# Designing a minibinder against a Paracoccaceae SRPBCC family protein

Target sequence: MKFSSQEDIEAPAQAVFAALCDHEQFQRVMQQRGIAMRRVDDRPEVGPGMAWEIDFKFRGRARKLRCLVTEVQAPERLGLSNESDGLTGDVAISVVTLAPNRSRLLVLVEMKPKNLSARLLLQSMRFAKGSLDRKFKSRLHDWAVQMCRSGQVNSG

Starting binder, 66 residues: VEDLADAAYSIGGYIYLIFVPGIRNPKEQEEMEEWLERLADEVEREARRLLRELERRRRRRGRRRR

Modelled complex:
């Protein structure tokens, strides 16, 4: 199952991409939401092979997910691969220059089932695809606003 | 099937992680979590309905081949 959406941001692509790669800020934000992220690689810079374990609770149960950076092509592309018990997921983020101070952020999330139960459930989610797409667009909008505001604050 | 509930929980949790970065405050986070819990329940019910329909189709196909 795929989610895709886009948001236009009043900033140069280089600034948008720098904010996307601010993994320490992203980690702080997620921790404020009750989601623990822990680096599991020893890379000094953002690049393929950078990885985290993510721990959180959903419906009162502890969940674990492993996230891996698979692609970094500044200032245009960031790729992530995620793995959990029943699913694998890919996140493809692209930044396109529209004008000197305007960029388009495109995010594609693809969930792939690892077993028959997950496959059936992803197929069953098709009835809710429209609601999921609308919610995803809202969350991406708010994330893009927060991400770029945080970058401005940090630089100022 | 018992593992359908566990799988629904796993899918809901993954979507939750996708949505969390855009949350603006703790109240909005609670509302999103509740929304996703209801969605996971609905998806599980639909999956069980589809599984029953697939099992019925297999039985009809088997009878037809006798």
């Amino acid at each position: 199952m795929k989610f895709s959406s886009q948001e236009d941001i009043e900033a140069p692509a280089q600034a948008v991409f720098a904010a996307l790669c601010d993994h320490e800020q992203f980690q702080r934000v997620m921790q404020q939401r009750g989601i623990a992220m822990r680096r599991v690689d020893d890379r000094p810079e953002v690049g393929p092979g950078m990885a985290w374990e993510i721990d959180f609770k959903f419906r009162g149960r502890a969940r674990k997910l492993r996230c891996l950076v698979t692609e970094v092509q500044a200032p245009e592309r960031l790729g992530l691969s995620n793995e959990s018990d029943g699913l694998t997921g890919d996140v493809a983020i692209s930044v396109v220059t529209l004008a000197p101070n305007r960029s388009r952020l495109l995010v594609l999330v693809e969930m792939k089932p690892k077993n028959l139960s997950a496959r059936l459930l992803l197929q069953s989610m098709r009835f809710a695809k429209g609601s999921l797409d609308r919610k995803f667009k809202s969350r991406l909008h708010d994330w893009a606003v927060q991400m770029c505001r945080s970058g401005q604050v940090n630089s100022g | 099937v018992e593992d359908l509930a566990d799988a629904a929980y796993s899918i809901g949790g993954y979507i939750y992680l996708i949505f969390v970065p855009g949350i603006r405050n703790p109240k909005e986070q609670e509302e999103m979590e509740e929304w996703l819990e209801r969605l996971a329940d609905e998806v599980e019910r639909e999956a069980r309905r589809l599984l029953r329909e697939l099992e019925r189709r297999r039985r009809r196909r088997g009878r037809r081949r006798r």

The site is a largely hydrophobic groove between the target's strands and helices, with several arginines around its rim. The binder's helix 1 lies in the groove, a short loop turns near the target's Arg33, and helix 2 runs back alongside. All structures and effects described here come from computation, not experiment.

Each variant is built on and compared with the reference, meaning the best design so far. Substituted residues always belong to the binder, and the partners they touch belong to the target.

## Contacts along the two helices

Asp6Met and Gly13Ser alter helix 1, where Asp6 forms a salt bridge with the target's Arg61 and Gly13 only grazes Phe56 and Phe58. The variant is predicted to be a weaker binder than the starting design, with no reliable placement on the target. Methionine cannot keep the charge pair, and serine puts a hydroxyl beside aromatic rings, so either could be responsible.

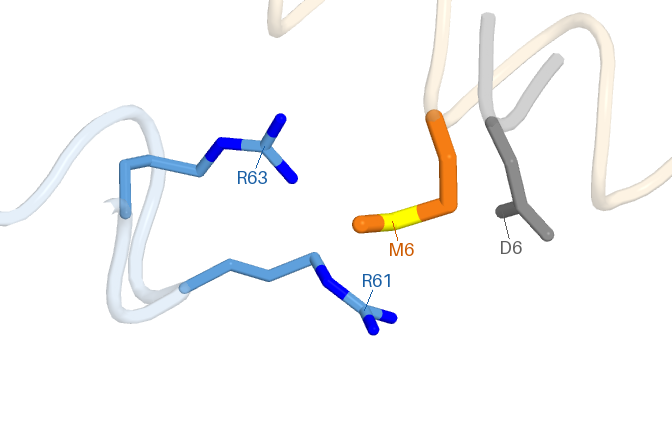
Asp6Met near the target's Arg61 and Arg63, with the old side chain gray, the new one orange and target residues blue. Here and below, any dashes link polar atoms that lie close in one sampled model; a bond that most other predictions lack is treated as absent in the text.

Asp3Gln changes a residue that brushes Ser117, while Phe19Leu replaces a ring lying against the target's Lys135, Phe136 and Arg139. Together they may render the binder less potent, and the modelled binding mode is uncertain. Phe19 has more contact to lose, making the shorter leucine the likelier cause.

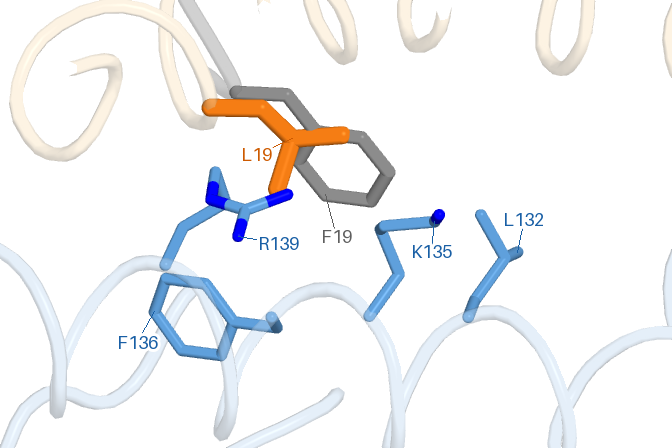
Phe19Leu beside the target's Leu132, Lys135, Phe136 and Arg139.

Ser10Gln comes with Leu17Ala. Ser10 hydrogen-bonds to Arg63, and Leu17 nestles among the target's Ile35, Ile54, Phe56 and Leu65. The prediction is a loss in affinity, without a dependable complex. Alanine probably leaves that hydrophobic pocket underfilled, though the longer glutamine may also fit poorly.

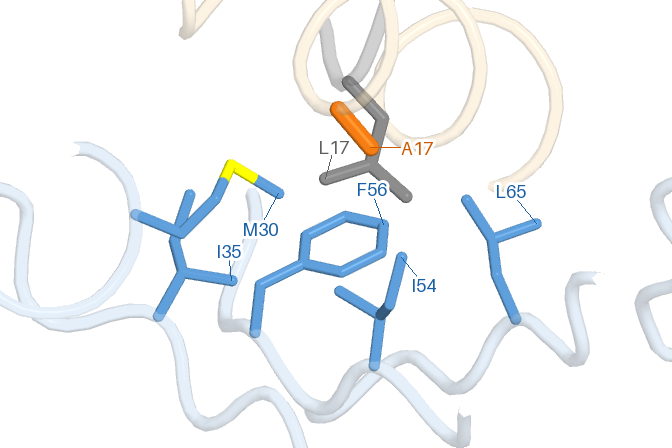
Leu17Ala among the target's Ile35, Ile54, Phe56 and Leu65.

In helix 2, Trp35Arg and Glu46Pro replace residues that rest on the target's Ser131, Leu132 and Lys135, and on Ser124 and Phe127, respectively. This variant is computed to be a far weaker binder, and its position is unresolved. Arginine swaps a broad ring for a positive charge near Lys135, while proline tends to break a helix. Both are plausible causes.

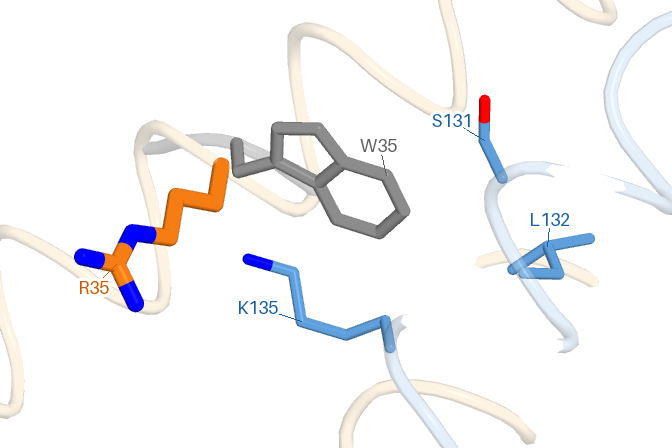
Trp35Arg laid onto the reference pose, by the target's Ser131, Leu132 and Lys135.

## The end of helix 1 and the loop

Val20Ile is paired with Leu50Met. Val20 touches the target's Met30, Arg33 and Ile35, and its backbone hydrogen-bonds to Arg33; Leu50 meets Leu120 and Ser124. The pair is expected to leave the binder about equally potent. Ile20 keeps the packing without the hydrogen bond, and Met50 retains only Ser124. Both spots seem to tolerate a similar hydrophobic residue.

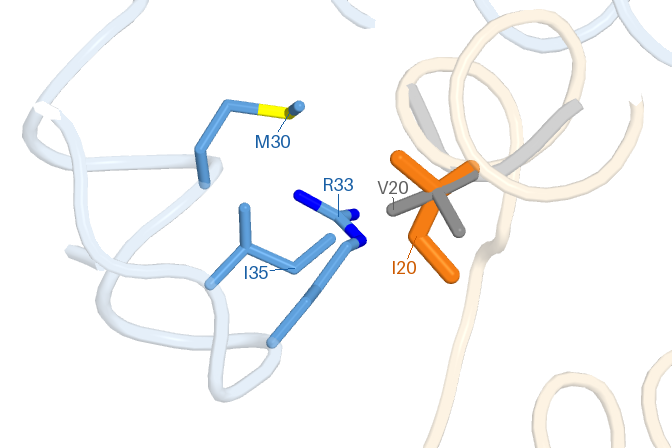
Val20Ile next to the target's Met30, Arg33 and Ile35.

Leu17Val and Val20Ala shrink both the leucine in the Ile54 and Phe56 pocket and the valine by Met30 and Arg33. The model gives essentially no change in affinity. Val17 still reaches Phe56 and Leu65, and Ala20 keeps Met30 and the backbone bond. Valine may preserve enough pocket filling where alanine at 17 does not, and new contacts, such as the binder's Phe19 with the target's Phe3, may compensate.

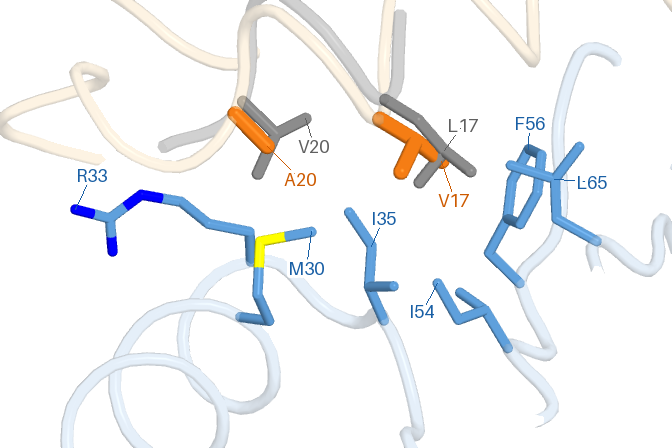
Leu17Val and Val20Ala with the target's Met30, Arg33, Ile35, Ile54, Phe56 and Leu65.

Pro21Met and Arg24Asn affect the turn. Pro21 sits against the target's Phe26, Met30 and Trp143, and Arg24 forms a salt bridge with Asp142. The result is a weaker predicted binder. Met21 gains a backbone bond to Arg139 but packs only against Phe26, and Asn24 hardly reaches the target. Nearby hydrogen bonds from the binder's Ile23 and Gln29 also disappear, suggesting that the turn sits less well without its rigid proline or long arginine.

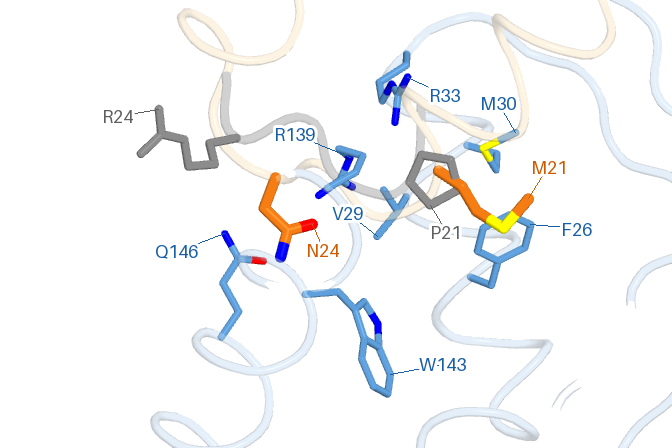
Pro21Met and Arg24Asn near the target's Phe26, Met30, Arg33, Arg139, Trp143 and Gln146.

## The groove and its edges

Leu4Phe, Leu17Gln, Arg24Gln and Leu51Arg arrive together. Leu4 contacts Ser117 and Leu121, Leu17 fills its pocket, Arg24 pairs with Asp142, and Leu51 touches Leu120. The combination may render the binder far less potent, and no convincing complex emerges. Burying a polar amide at 17 is a likely cost, though it cannot be separated from the other substitutions.

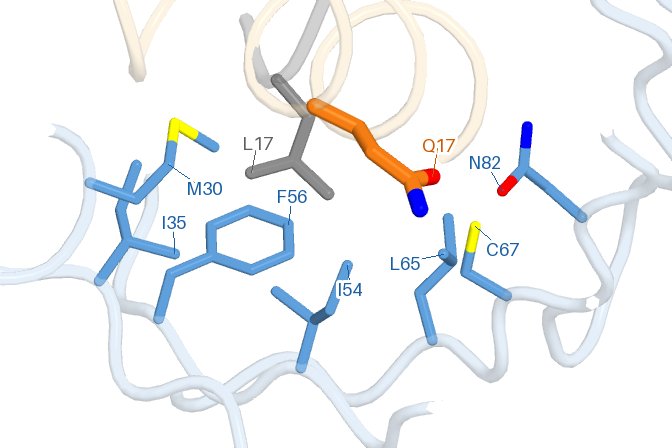
Leu17Gln laid onto the reference pose, among the target's Ile35, Ile54, Phe56 and Leu65.

Another variant combines Tyr9Phe, Ile18Val, Gln29Ile and Glu42Arg. Tyr9 lies against the target's Phe58, Arg59, Arg61 and Arg63, and Ile18 against Val109 and Phe136. Gln29 hydrogen-bonds to the Arg33 backbone, and Glu42 touches Phe127. The computed result is a loss in affinity, with the pose in doubt. Isoleucine cannot make the glutamine's hydrogen bond and valine offers less bulk in the groove, but no single cause stands out.

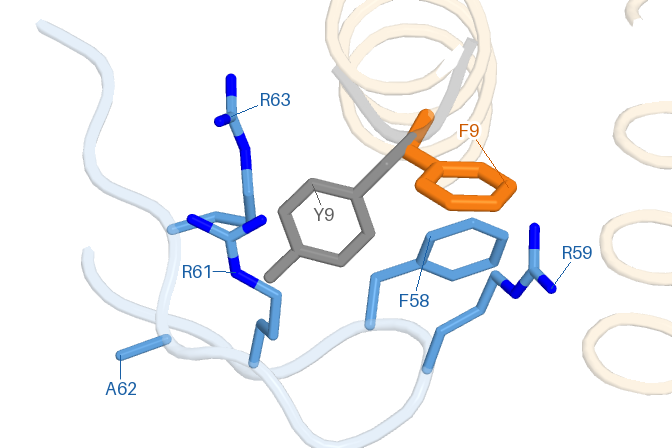
Tyr9Phe laid onto the reference pose, beside the target's Phe58, Arg59, Arg61 and Arg63.

Gly13Tyr and Leu36Met both face the target's Phe58, which Gly13 skims and Leu36 presses against. This variant is modelled as a weaker binder, lacking a well-defined pose. A tyrosine is probably too large for the gap beside Phe56 and Phe58, although the methionine may contribute.

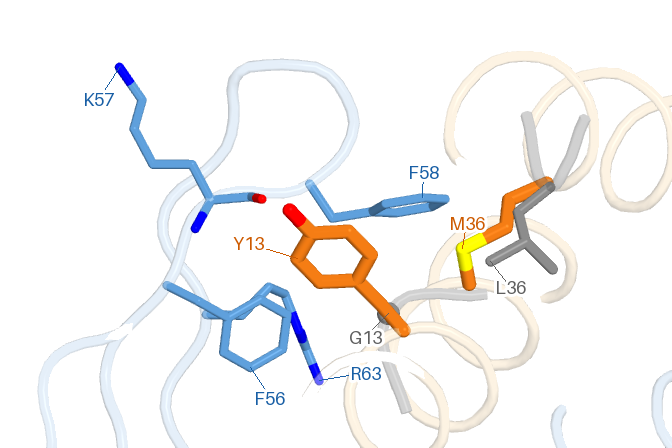
Gly13Tyr and Leu36Met laid onto the reference pose, near the target's Phe56, Phe58 and Arg63.

Phe19Met revisits the ring by Lys135, Phe136 and Arg139, while Glu37Asp shortens a residue touching Phe58 and Arg59. Predicted potency stays about the same. Met19 keeps the ring's partners, and Asp37 gives up Phe58 but forms a salt bridge with Arg59. Given the earlier leucine variant, reach may matter more than aromaticity at 19.

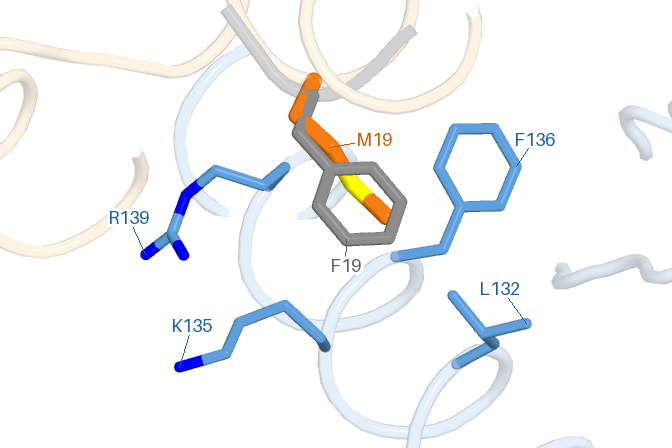
Phe19Met beside the target's Leu132, Lys135, Phe136 and Arg139.

Ile23Ala accompanies Leu39Phe. Ile23 leans on the target's Arg33 and makes backbone hydrogen bonds to Arg33 and Gln146; Leu39 touches Leu132. The prediction is lower affinity and no trustworthy placement. Alanine could make the same backbone bonds, so a less well-supported loop or crowding by Phe39 seems the likelier explanation.

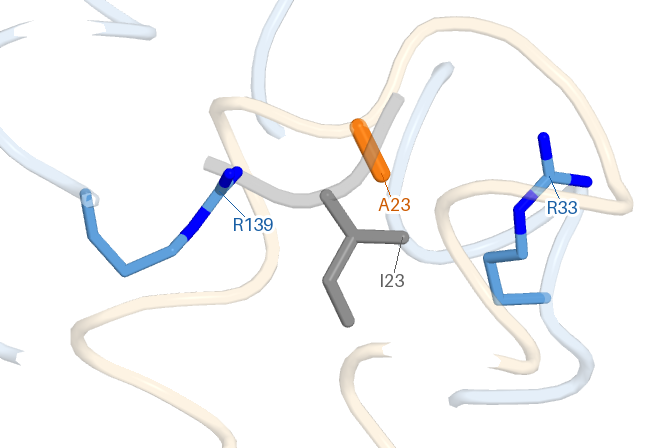
Ile23Ala near the target's Arg33 and Arg139.

Gly12Ala adds a methyl group where glycine just reaches Phe58, and Arg24Met removes the charge paired with Asp142. The variant is expected to be about as effective a binder as the reference. Ala12 now contacts Phe58, and Met24 lies against Asp142 and Gln146. The salt bridge therefore looks replaceable, at least with this added packing.

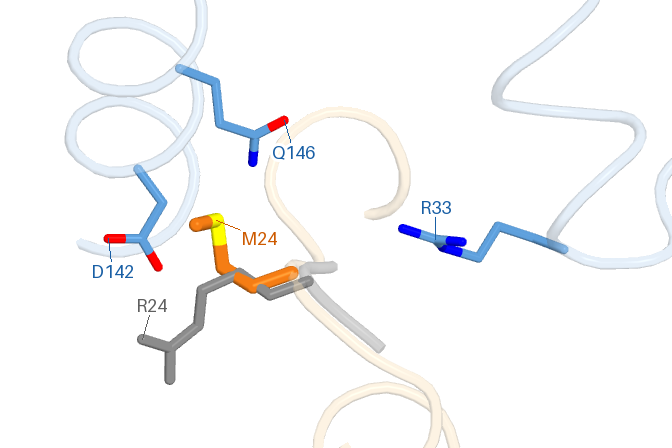
Arg24Met with the target's Arg33, Asp142 and Gln146.

Ile15Leu reshapes a side chain set against the target's Met111, Met125 and Leu132, and Gln29Asp shortens the one bonded to the Arg33 backbone. They may make the binder less potent, and the modelled complex is unreliable. Aspartate cannot donate that hydrogen bond, and leucine's different branching may not suit the groove.

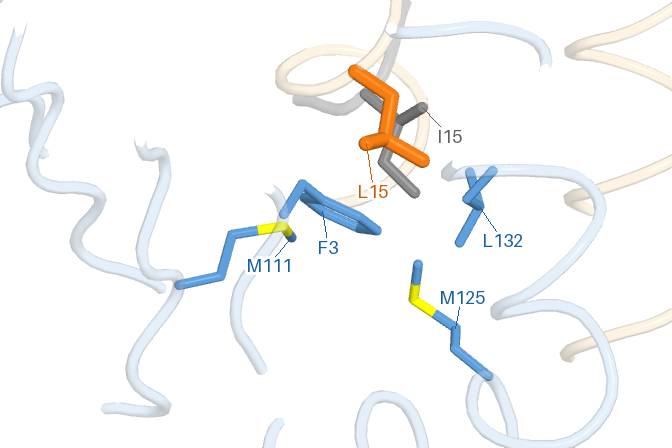
Ile15Leu among the target's Phe3, Met111, Met125 and Leu132.

## The start of helix 1 and the rim

Ala7Met and Gly13Ala enlarge two small residues. Ala7 touches the target's Ser117 and Leu121, and Gly13 is barely within reach of Phe56 and Phe58. The computed outcome is a gain in affinity, so this variant becomes the reference. Met7 extends to Gly86 and Ala118 while keeping the old partners, and Ala13 settles against Phe56, Phe58 and Arg63. Both appear to fill spare space, with alanine avoiding serine's polarity and tyrosine's bulk.

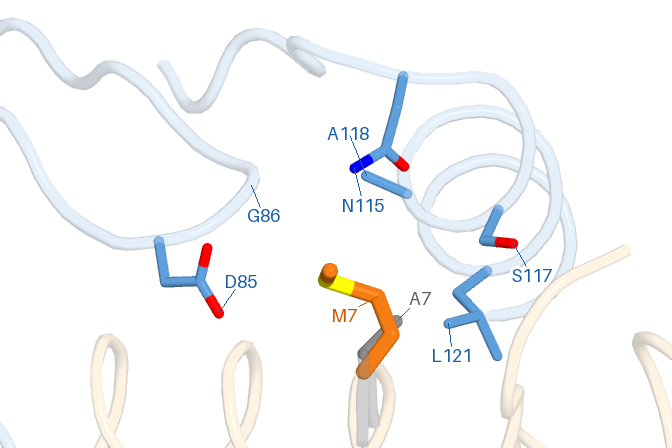
Ala7Met near the target's Gly86, Ser117, Ala118 and Leu121.

Tyr9Trp is tried with Val20Ala. In the new reference, Tyr9 touches and hydrogen-bonds to Arg59, and Val20 rests on Arg33. The variant is predicted to be a roughly equal binder. Trp9 trades the hydrogen bond for contact with Phe58, while Ala20 meets Met30 and bonds to Arg33 through its backbone. These exchanges seem to balance, and the reference is unchanged.

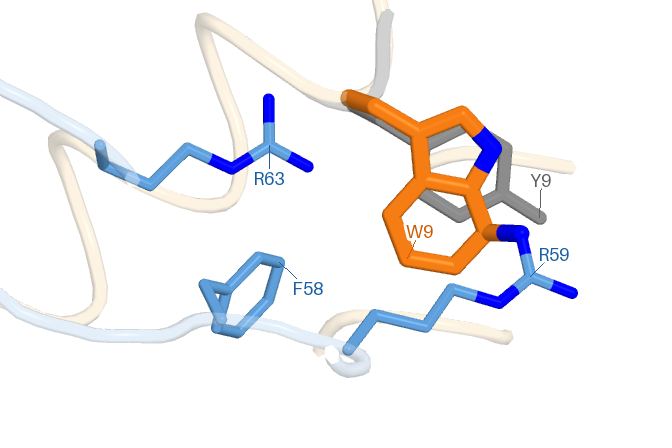
Tyr9Trp beside the target's Phe58, Arg59 and Arg63.

Ala13Gly removes the methyl group against Phe56, Phe58 and Arg63, and Gly22Thr replaces a residue whose backbone bonds to Gln146. The pair may leave potency about where it is. Gly13 loses close contact, while Thr22 hydrogen-bonds to Arg139 and packs against it and Trp143. Either the effects cancel or Ala13 matters little, so Met7 cannot take sole credit for the earlier gain.

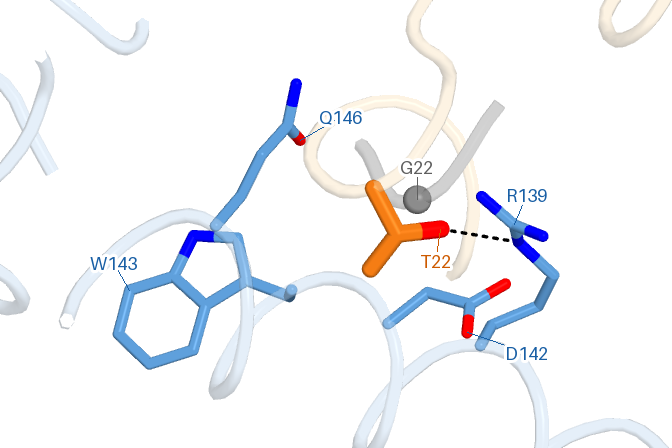
Gly22Thr among the target's Arg139, Asp142, Trp143 and Gln146.

Glu2Pro and Ile23Val change residues whose backbones hydrogen-bond to the target's Ser117 and Arg33, respectively; Ile23 also leans on Arg33. The prediction is a gain in affinity, and both substitutions join the reference. Both backbone bonds persist, Val23 loses the packing, and the binder's Glu33 gains a bond to the target's Arg59 backbone. The contacts do not clearly explain the gain. Proline may steady the start of helix 1, and valine keeps the branching that alanine lacks.

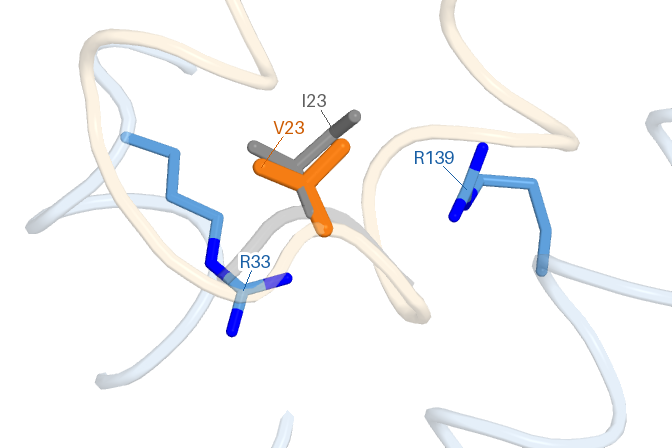
Ile23Val near the target's Arg33 and Arg139.

Ser10Asp comes with Glu34Ala, Glu37Gly and Glu46Ala. Ser10 now only grazes Arg63 and Asp85, and Glu34 has no steady partner. Glu37 touches Phe58 and Arg59, and Glu46 touches Ser124 and Phe127. This variant is computed to be a stronger binder and becomes the reference. Asp10 hydrogen-bonds to Ser84 and the backbone of Asp85 and Gly86, despite the nearby negative charge of Asp85. The Ala34 backbone bonds to Arg59, while Gly37 and Ala46 make little contact. A short carboxylate may fit this target loop better than glutamine, though the credit is shared.

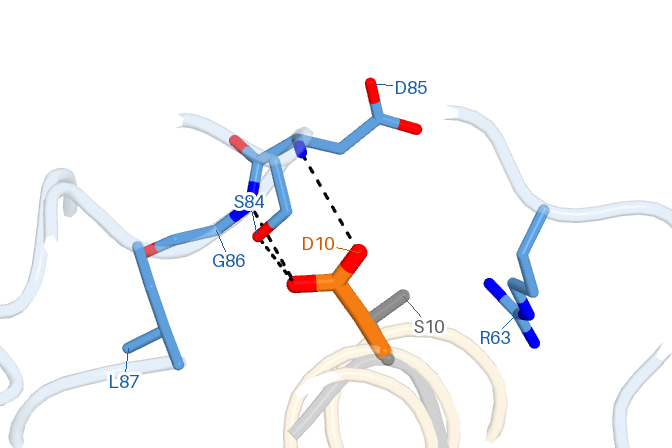
Ser10Asp with the target's Arg63, Ser84, Asp85, Gly86 and Leu87.

## What this target wants

The best design carries Glu2Pro, Ala7Met, Ser10Asp, Gly13Ala, Ile23Val, Glu34Ala, Glu37Gly and Glu46Ala. It has a confidently modelled interface and is predicted to bind far better than the start.

Final sequence: VPDLADMAYDIGAYIYLIFVPGVRNPKEQEEMEAWLGRLADEVERAARRLLRELERRRRRRGRRRR

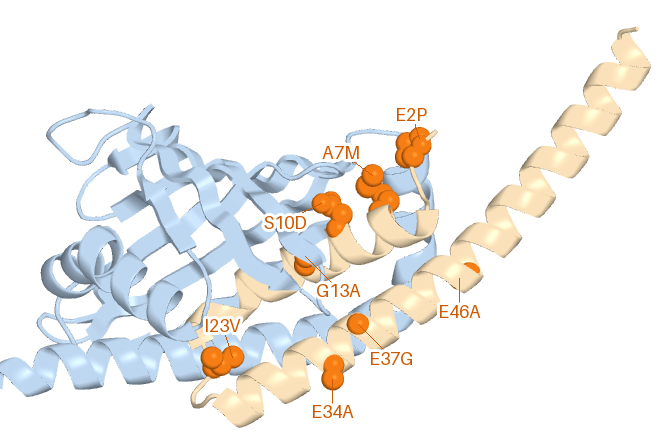
The final complex, with the target pale blue, the binder pale orange and side chains that differ from the start as orange spheres.

The predictions favor a hydrophobic helix 1 filling the groove through the binder's Ile11, Tyr14, Ile15, Leu17, Ile18 and Phe19, although Ile11 and Tyr14 are never varied. Position 17 appears to need a nonpolar residue at least as large as valine, and 19 suits phenylalanine or methionine. Methionine at 7 and a small residue at 13, preferably alanine, complete the packing, while 20 is forgiving. On helix 2, Trp35, Leu39 and Val43 cover the target's surface from Leu121 to Lys135.

At the rim, the models favor Asp6 by the target's Arg61 and Arg63, Asp10 at the loop from Ser84 to Gly86, and tyrosine or tryptophan at 9. Around the turn they favor Pro21, a branched residue at 23, arginine or methionine at 24, and Gln29 to bond with the target's Arg33 backbone. The glutamates at 34, 37 and 46 look dispensable.

Since the substitutions are always tested in combination, the cautions are inferences too. The predictions argue against a tiny or polar residue at 17, a polar or bulky one at 13, losing the hydrogen-bond donor at 29, a positive charge in place of Trp35, and proline within helix 2.